Nanobody mutations at the J domain of DnaJ

A lysine projects from a helix of the target, the J domain of the chaperone DnaJ from Acholeplasma laidlawii, into a cluster of side chains on a 117-residue nanobody. Every structure and outcome described here is a model's prediction, and none has been checked by experiment.

Target sequence: DYYDVLGISKSASQDEIKKAYRSLAKKYHPDVSKEKDAETKFKEVQEAYDVLNDSNKKAQYDRFG

Starting nanobody: QVQLQESGGGLVQAGGSLRLSCKASGILLSDYITTWYRQAPGKERELVALISAAGMTITVDSVKGRFTISRDNVQNTVYLEMNNLKPEDTAVYYCNAFSKFRRAEYWGQGTQVTVSS

Predicted structure:
């Protein structure tokens, strides 16, 4: 679930989506984190944001999952 | 059959330029996170640059300002333009396509980049 990936509610505003994205992208950034799974988490965060930050894609995701 | 095919590597003098290509078949790269990795002899593979499905790009600090990732959706190809190359950029460069929600990850075979002094 894309909302779970960003650690936010399905009712989150666009501002909350962007704020969650910025926080997680910074945390898992390849120049910042040396954790083994950080790169995978970084990609997962990017994928979730691609959908949730686009109003049309988010609406389609919310309807069909 | 999904394939990622890298090309554009070779031997180049320090300060030179190369453009790497990653052409996909069997998938659309516009549906995936596409990443260039590199691995120098005796070192761990490292992420160099990433382009998201929406076209957002990220490059690591060691290559920032010198390398540019881009995608051509018509050609279904992701590029890595490498300028001002240094001997420490010598590595095998790999293309990776990833989607958690499609439960898929694909790797190319790699292309060698060798930068001589």
């Amino acid at each position: 679930d894309y909302y779970d990936v960003l650690g936010i509610s399905k009712s989150a505003s666009q501002d909350e989506i962007k704020k969650a994205y910025r926080s997680l992208a910074k945390k898992y950034h390849p120049d910042v984190s040396k954790e083994k799974d950080a790169e995978t988490k970084f990609k997962e965060v990017q994928e979730a944001y691609d959908v949730l930050n686009d109003s049309n894609k988010k609406a389609q995701y919310d309807r069909f999952g | 059959q999904v394939q990622l095919q890298e090309s554009g590597g070779g031997l180049v003098q320090a300060g030179g330029s190369l453009r790497l290509s990653c052409k996909a078949s069997g998938i659309l790269l516009s549906d995936y996170i596409t990443t260039w990795y590199r691995q120098a002899p005796g070192k761990e593979r490292e992420l160099v640059a990433l382009i998201s499905a929406a076209g957002m790009t990220i490059t690591v600090d060691s290559v920032k300002g010198r390398f540019t990732i881009s995608r051509d959706n018509v050609q279904n190809t992701v590029y890595l333009e490498m300028n001002n190359l240094k001997p420490e950029d010598t590595a095998v460069y790999y293309c990776n396509a990833f989607s958690k929600f499609r439960r898929a990850e694909y790797w190319g075979q790699g292309t060698q980049v060798t930068v001589s002094s």

Residues are numbered sequentially along each chain, not by an antibody scheme. The lysine is target Lys43. At the start it forms hydrogen bonds with the binder's Tyr37 and Asn96, makes a salt bridge with its Glu105, and lies against its Ile33, Leu50 and Phe98. Further along the target helix come the acidic Glu44, Glu47 and Asp50. Each candidate adds one binder mutation to the baseline, meaning the best design so far.

1. Once serine is put in place of Thr35, in CDR1, the predicted interaction with the target is preserved. Both side chains only graze target Lys43, so threonine's extra methyl group appears to add little. The baseline keeps Thr35.

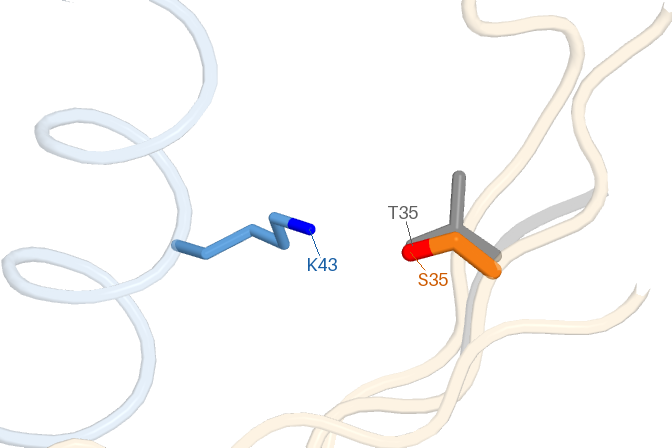
Serine (orange) in place of the binder's Thr35 (gray), with target Lys43 in blue. Each close-up shows one of several predicted models, with close polar atoms joined by dashes; a bond that most other predictions lack is treated as absent in the text.

2. My read on glutamate in place of Phe101, in CDR3, is probably no real difference in predicted affinity. Glutamate rests against target Tyr2 as the ring does, and its backbone adds a hydrogen bond to target Glu47. An aromatic ring seems dispensable here, but with no gain the baseline stands.

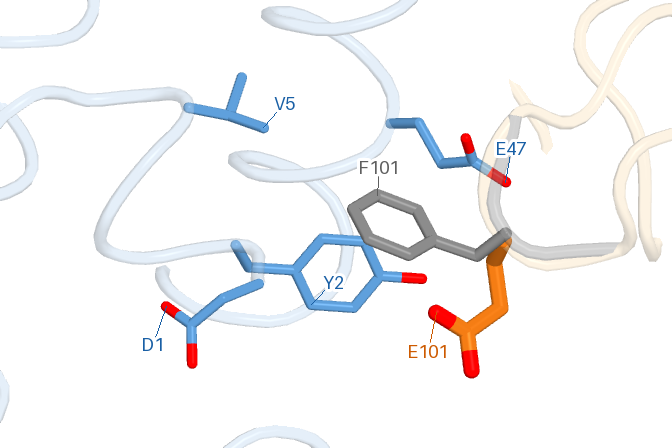
Glutamate in place of Phe101, with target Asp1, Tyr2, Val5 and Glu47.

3. With aspartate in place of Ile58, in CDR2, the modelled complex seems more tightly bound. Isoleucine simply lies against target Phe42, whereas aspartate keeps that contact and also hydrogen-bonds to target His29. Giving the histidine a polar partner plausibly explains the gain, and Asp58 enters the baseline.

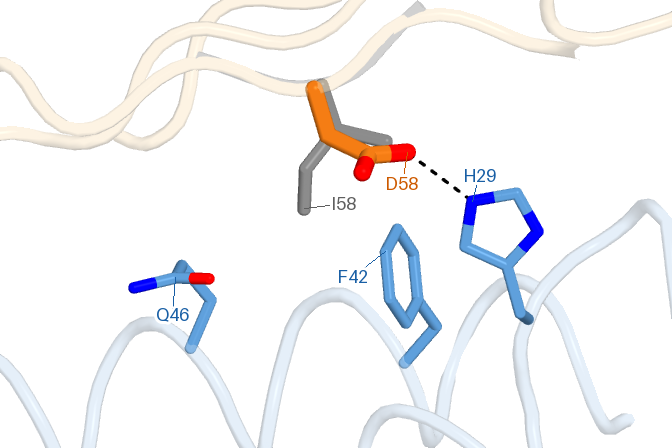
Aspartate in place of Ile58, with target His29, Phe42 and Gln46.

4. With leucine in place of Phe101, the binder is predicted to hold the target just as firmly. In this baseline the ring touches target Asp1, Tyr2 and Glu47. Leucine gives up that packing and makes a backbone hydrogen bond to Glu47, which suggests that the ring's contacts are worth little. Phe101 stays.

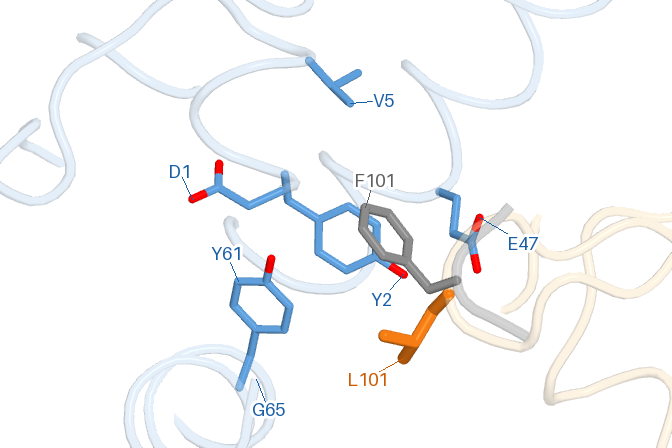
Leucine in place of Phe101, with target residues including Asp1, Tyr2 and Glu47.

5. Introduce aspartate in place of Ser99, in CDR3, and you get a steep decline in predicted binding. The serine hydrogen-bonds to target Glu47, while aspartate loses that bond and sets one negative charge beside another. Binder Phe98 also loses contact with target Thr40. Trading a hydrogen bond for repulsion is the likely cause, and Ser99 is retained.

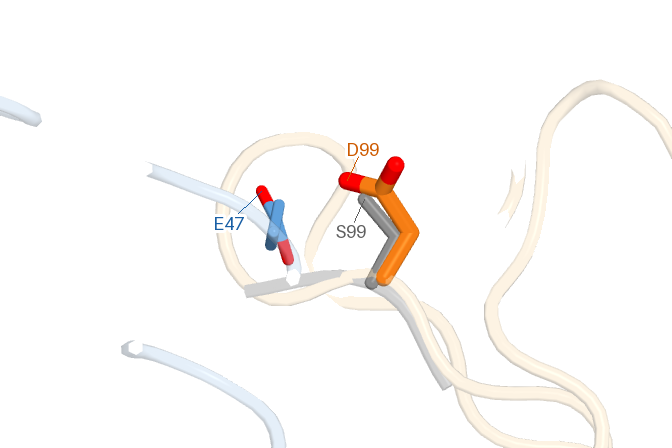
Aspartate in place of Ser99, with target Glu47.

6. Once it carries tyrosine in place of Ala54, in CDR2, the binder is expected to bind more loosely. Alanine sits against target Asp50 and hydrogen-bonds to it through the backbone. Tyrosine touches both Asp50 and target Lys57, but the bond disappears. The larger surface apparently cannot repay that loss, so Ala54 remains.

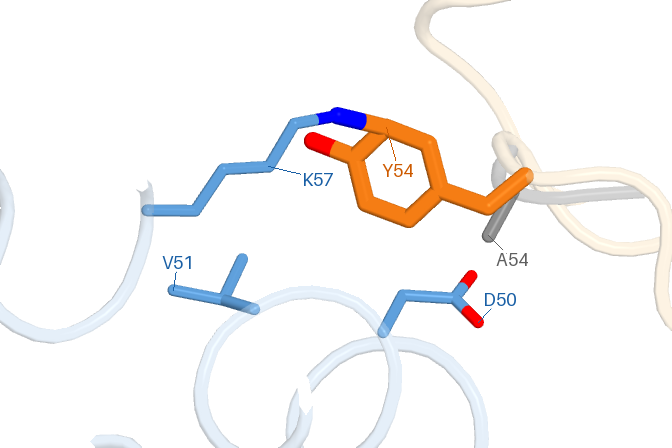
Tyrosine in place of Ala54, with target Asp50, Val51 and Lys57.

7. Once aspartate is put in place of Thr35, the predicted interaction is severely undermined. Where threonine hardly reaches target Lys43, aspartate forms a salt bridge, so the contacts do not explain the result. One possibility is that stripping water from a second acid, beside a lysine already paired with binder Glu105, costs more than it returns. Neutral serine would escape that cost. Thr35 stays.

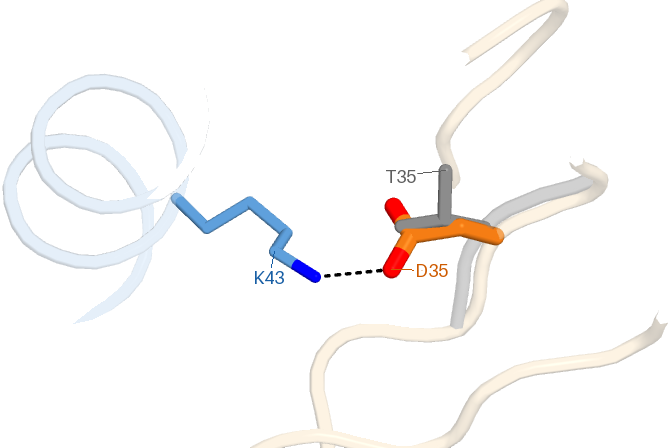
Aspartate in place of Thr35, with target Lys43.

8. My read on asparagine in place of Phe101 is probably no change in computed affinity. Of the ring's packing against target Asp1, Tyr2 and Glu47, asparagine retains only Tyr2, and it bonds to Glu47 through its backbone. A small polar residue seems to serve equally well, and the baseline is unchanged.

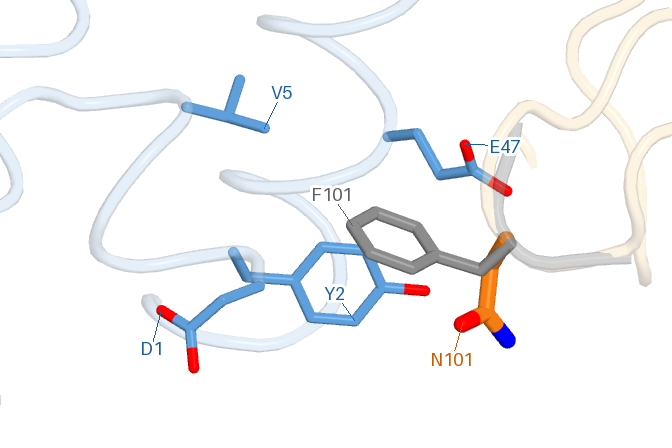
Asparagine in place of Phe101, with target Asp1, Tyr2, Val5 and Glu47.

9. With tyrosine in place of Phe101, the modelled complex seems just as tightly bound. Tyrosine keeps the contact with target Tyr2, makes the backbone bond to target Glu47, and adds a hydrogen bond to the backbone of target Gly65. That extra bond may merely replace one to water. The mutation is not carried forward.

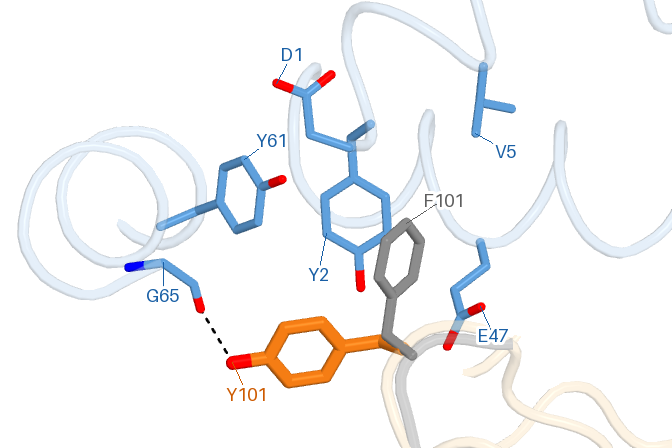
Tyrosine in place of Phe101, with target residues including Tyr2, Glu47 and Gly65.

10. With histidine in place of Ala53, in CDR2, the binder is predicted to hold the target less firmly. Histidine preserves alanine's backbone bond to target Asp50, hydrogen-bonds to target Glu47 and presses against both. However, binder Ala54 loses its packing against Asp50. Extra bulk may unsettle a closely fitted turn, and the baseline keeps Ala53.

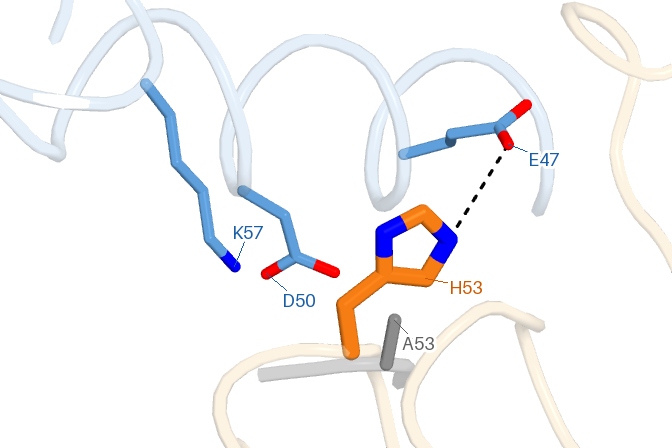
Histidine in place of Ala53, with target Glu47, Asp50 and Lys57.

11. Introduce arginine in place of Met56, in CDR2, and you get an improvement in predicted binding. Methionine lies against target Tyr21 and Tyr49. Arginine keeps the Tyr49 contact, forms a salt bridge with target Asp50, and hydrogen-bonds to both the side chain and backbone of target Gln46. Its long stem and positive tip appear well suited to an aromatic patch bordered by an acid. Arg56 joins the baseline.

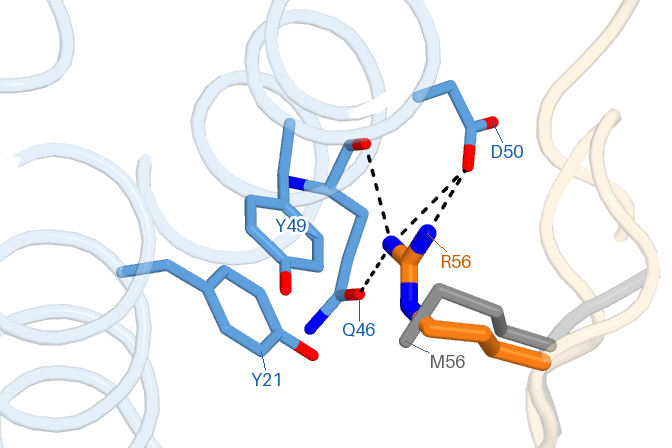
Arginine in place of Met56, with target Tyr21, Gln46, Tyr49 and Asp50.

12. Once this updated baseline takes leucine in place of Phe101, it is expected to bind as before. The backbone bond to target Glu47 survives, while the contact with target Tyr2 goes. This again suggests that the side chain matters little, and Phe101 remains.

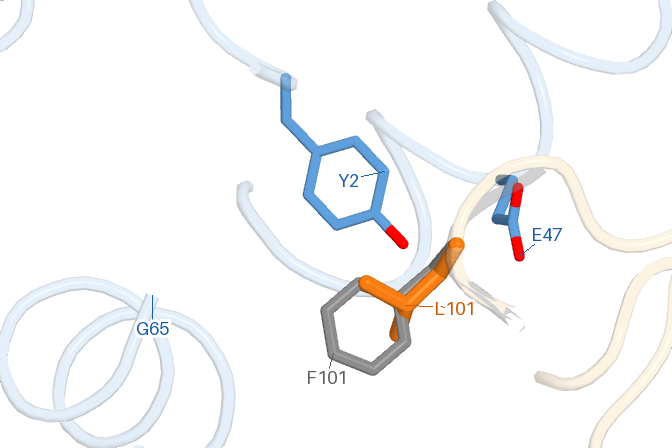
Leucine in place of Phe101, with target Tyr2, Glu47 and Gly65.

13. Once asparagine is put in place of Ser52, in CDR2, the predicted interaction is greatly weakened. Both residues hydrogen-bond to target Asp50, and asparagine also packs against it. Yet binder Ala54 loses its own packing there, and binder Arg56 loses both bonds to target Gln46. The larger side chain probably crowds its neighbours, so Ser52 is kept.

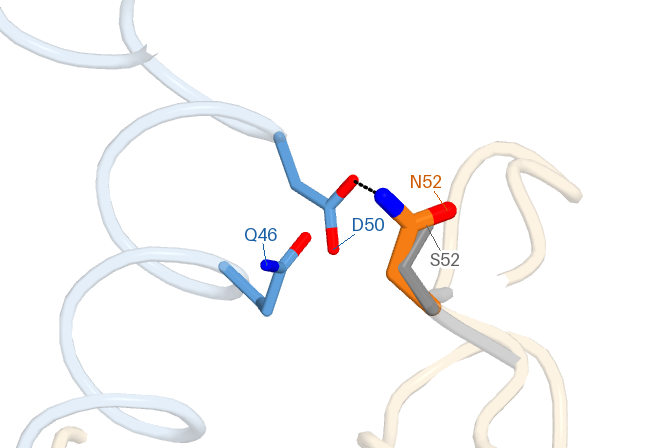
Asparagine in place of Ser52, with target Gln46 and Asp50.

14. My read on leucine in place of Glu105, in CDR3, is probably a large loss in predicted affinity. The salt bridge to target Lys43 vanishes, and leucine finds no lasting partner. Binder Leu47 gains contact with target Glu39, but target Gln46 loses its packing with binder Leu50 and one bond to binder Arg56. Leaving the lysine without its countercharge is likely the main cost. Glu105 stays.

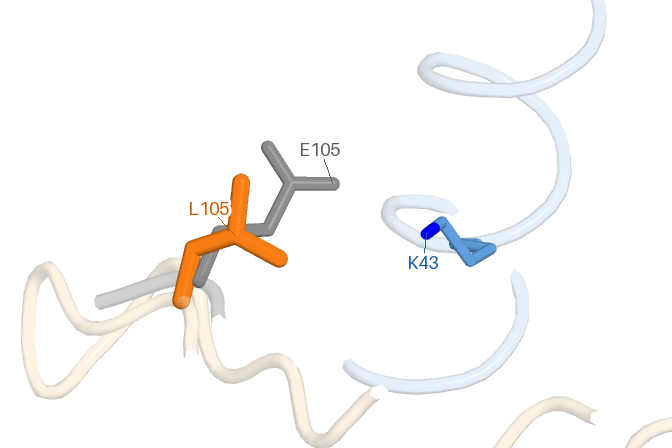
Leucine in place of Glu105, with target Lys43.

15. With tyrosine in place of Lys100, in CDR3, the modelled complex seems more tightly bound. Lysine's salt bridge to target Glu44 is lost, although packing against Glu44 and the backbone bond to target Glu47 persist. Tyrosine also spreads across target Asp1, Tyr2 and Val5 and hydrogen-bonds to the Asp1 backbone. Elsewhere, binder Arg56 gains a bond to target Tyr21. The broader fit seems to outweigh the charge pair, and Tyr100 enters the baseline.

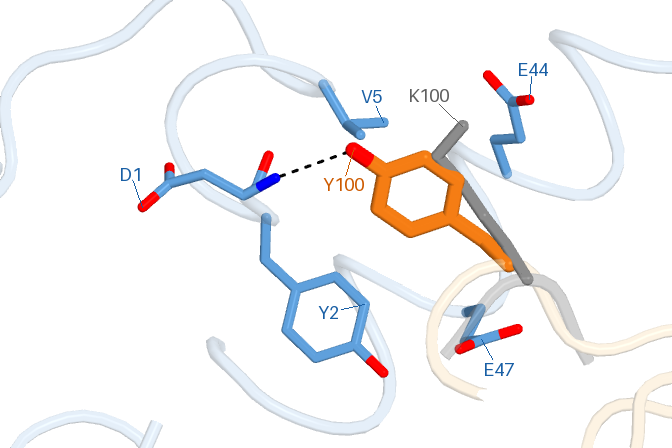
Tyrosine in place of Lys100, with target Asp1, Tyr2, Val5, Glu44 and Glu47.

16. With tryptophan in place of Glu105, the binder is predicted to hold the target far less firmly. This candidate cannot be placed reliably on the target, so its contacts are unknown. Like leucine, tryptophan lacks the charge to pair with target Lys43, which may explain both results. The baseline keeps Glu105.

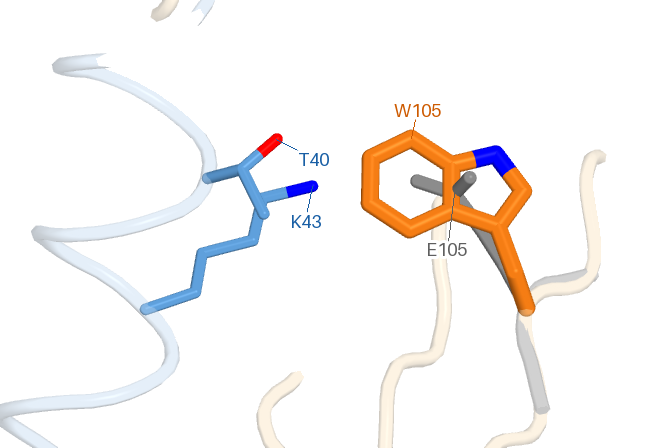
Tryptophan in place of Glu105, laid onto the baseline's pose, with target Thr40 and Lys43.

17. Introduce arginine in place of Phe98, in CDR3, and you get a sharp decline in predicted binding. The ring covers target Thr40, Lys43 and Glu44, whereas arginine only brushes target Lys43 and Glu47. Binder Tyr100 lets go of target Asp1, and binder Leu50 of target Gln46, though binder Leu47 picks up target Glu39. Lost packing and a positive charge near the lysine could both contribute. Phe98 is retained.

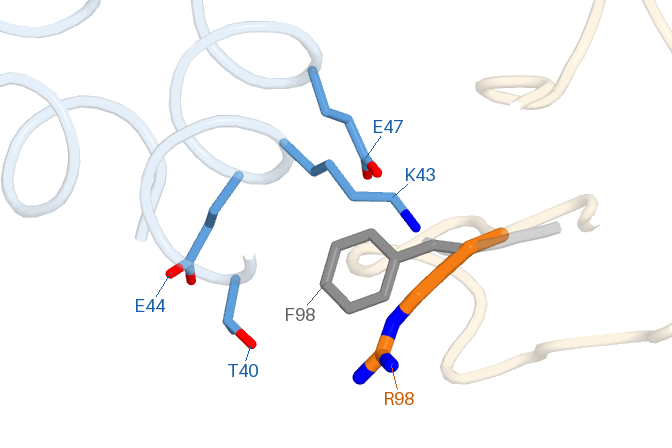
Arginine in place of Phe98, with target Thr40, Lys43, Glu44 and Glu47.

18. Once it carries tyrosine in place of Ile33, in CDR1, the binder is expected to bind much more loosely. Isoleucine nestles against target Lys43, Gln46 and Glu47. The tyrosine candidate yields no trustworthy arrangement of the complex, so the idea that its ring is too large remains a guess. Ile33 stays.

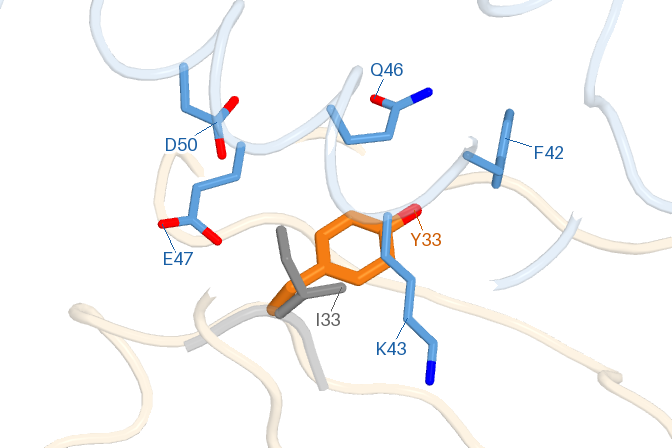
Tyrosine in place of Ile33, with target residues including Lys43, Gln46 and Glu47.

The best design overall is candidate 15, which carries Asp58, Arg56 and Tyr100 and is predicted to bind far better than the starting nanobody.

Final sequence: QVQLQESGGGLVQAGGSLRLSCKASGILLSDYITTWYRQAPGKERELVALISAAGRTDTVDSVKGRFTISRDNVQNTVYLEMNNLKPEDTAVYYCNAFSYFRRAEYWGQGTQVTVSS

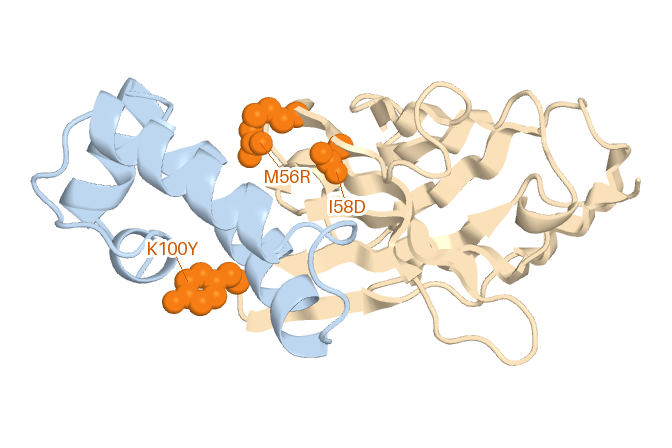
The final complex, with the target pale blue, the binder pale orange, and the side chains that differ from the start as orange spheres.

For this target, the predictions favor a binder that surrounds target Lys43 with an acid at position 105, an aromatic ring at 98 and a compact hydrophobic side chain at 33, while 35 stays small and neutral. They favor small residues facing the acids: serine at 99 for target Glu47, and serine at 52 with alanines at 53 and 54 for target Asp50.

Around that core, the predicted gains come from side chains that combine packing with hydrogen bonds: aspartate at 58 for target His29 and Phe42, arginine at 56 for target Gln46, Tyr49 and Asp50, and tyrosine at 100 for the target's N-terminal residues. Binder position 101 tolerates every replacement tried and rewards none. The predictions argue against adding bulk at 33 or 52 to 54, placing an acid at 35 or 99, trading the ring at 98 for a positive charge, or removing the acid at 105.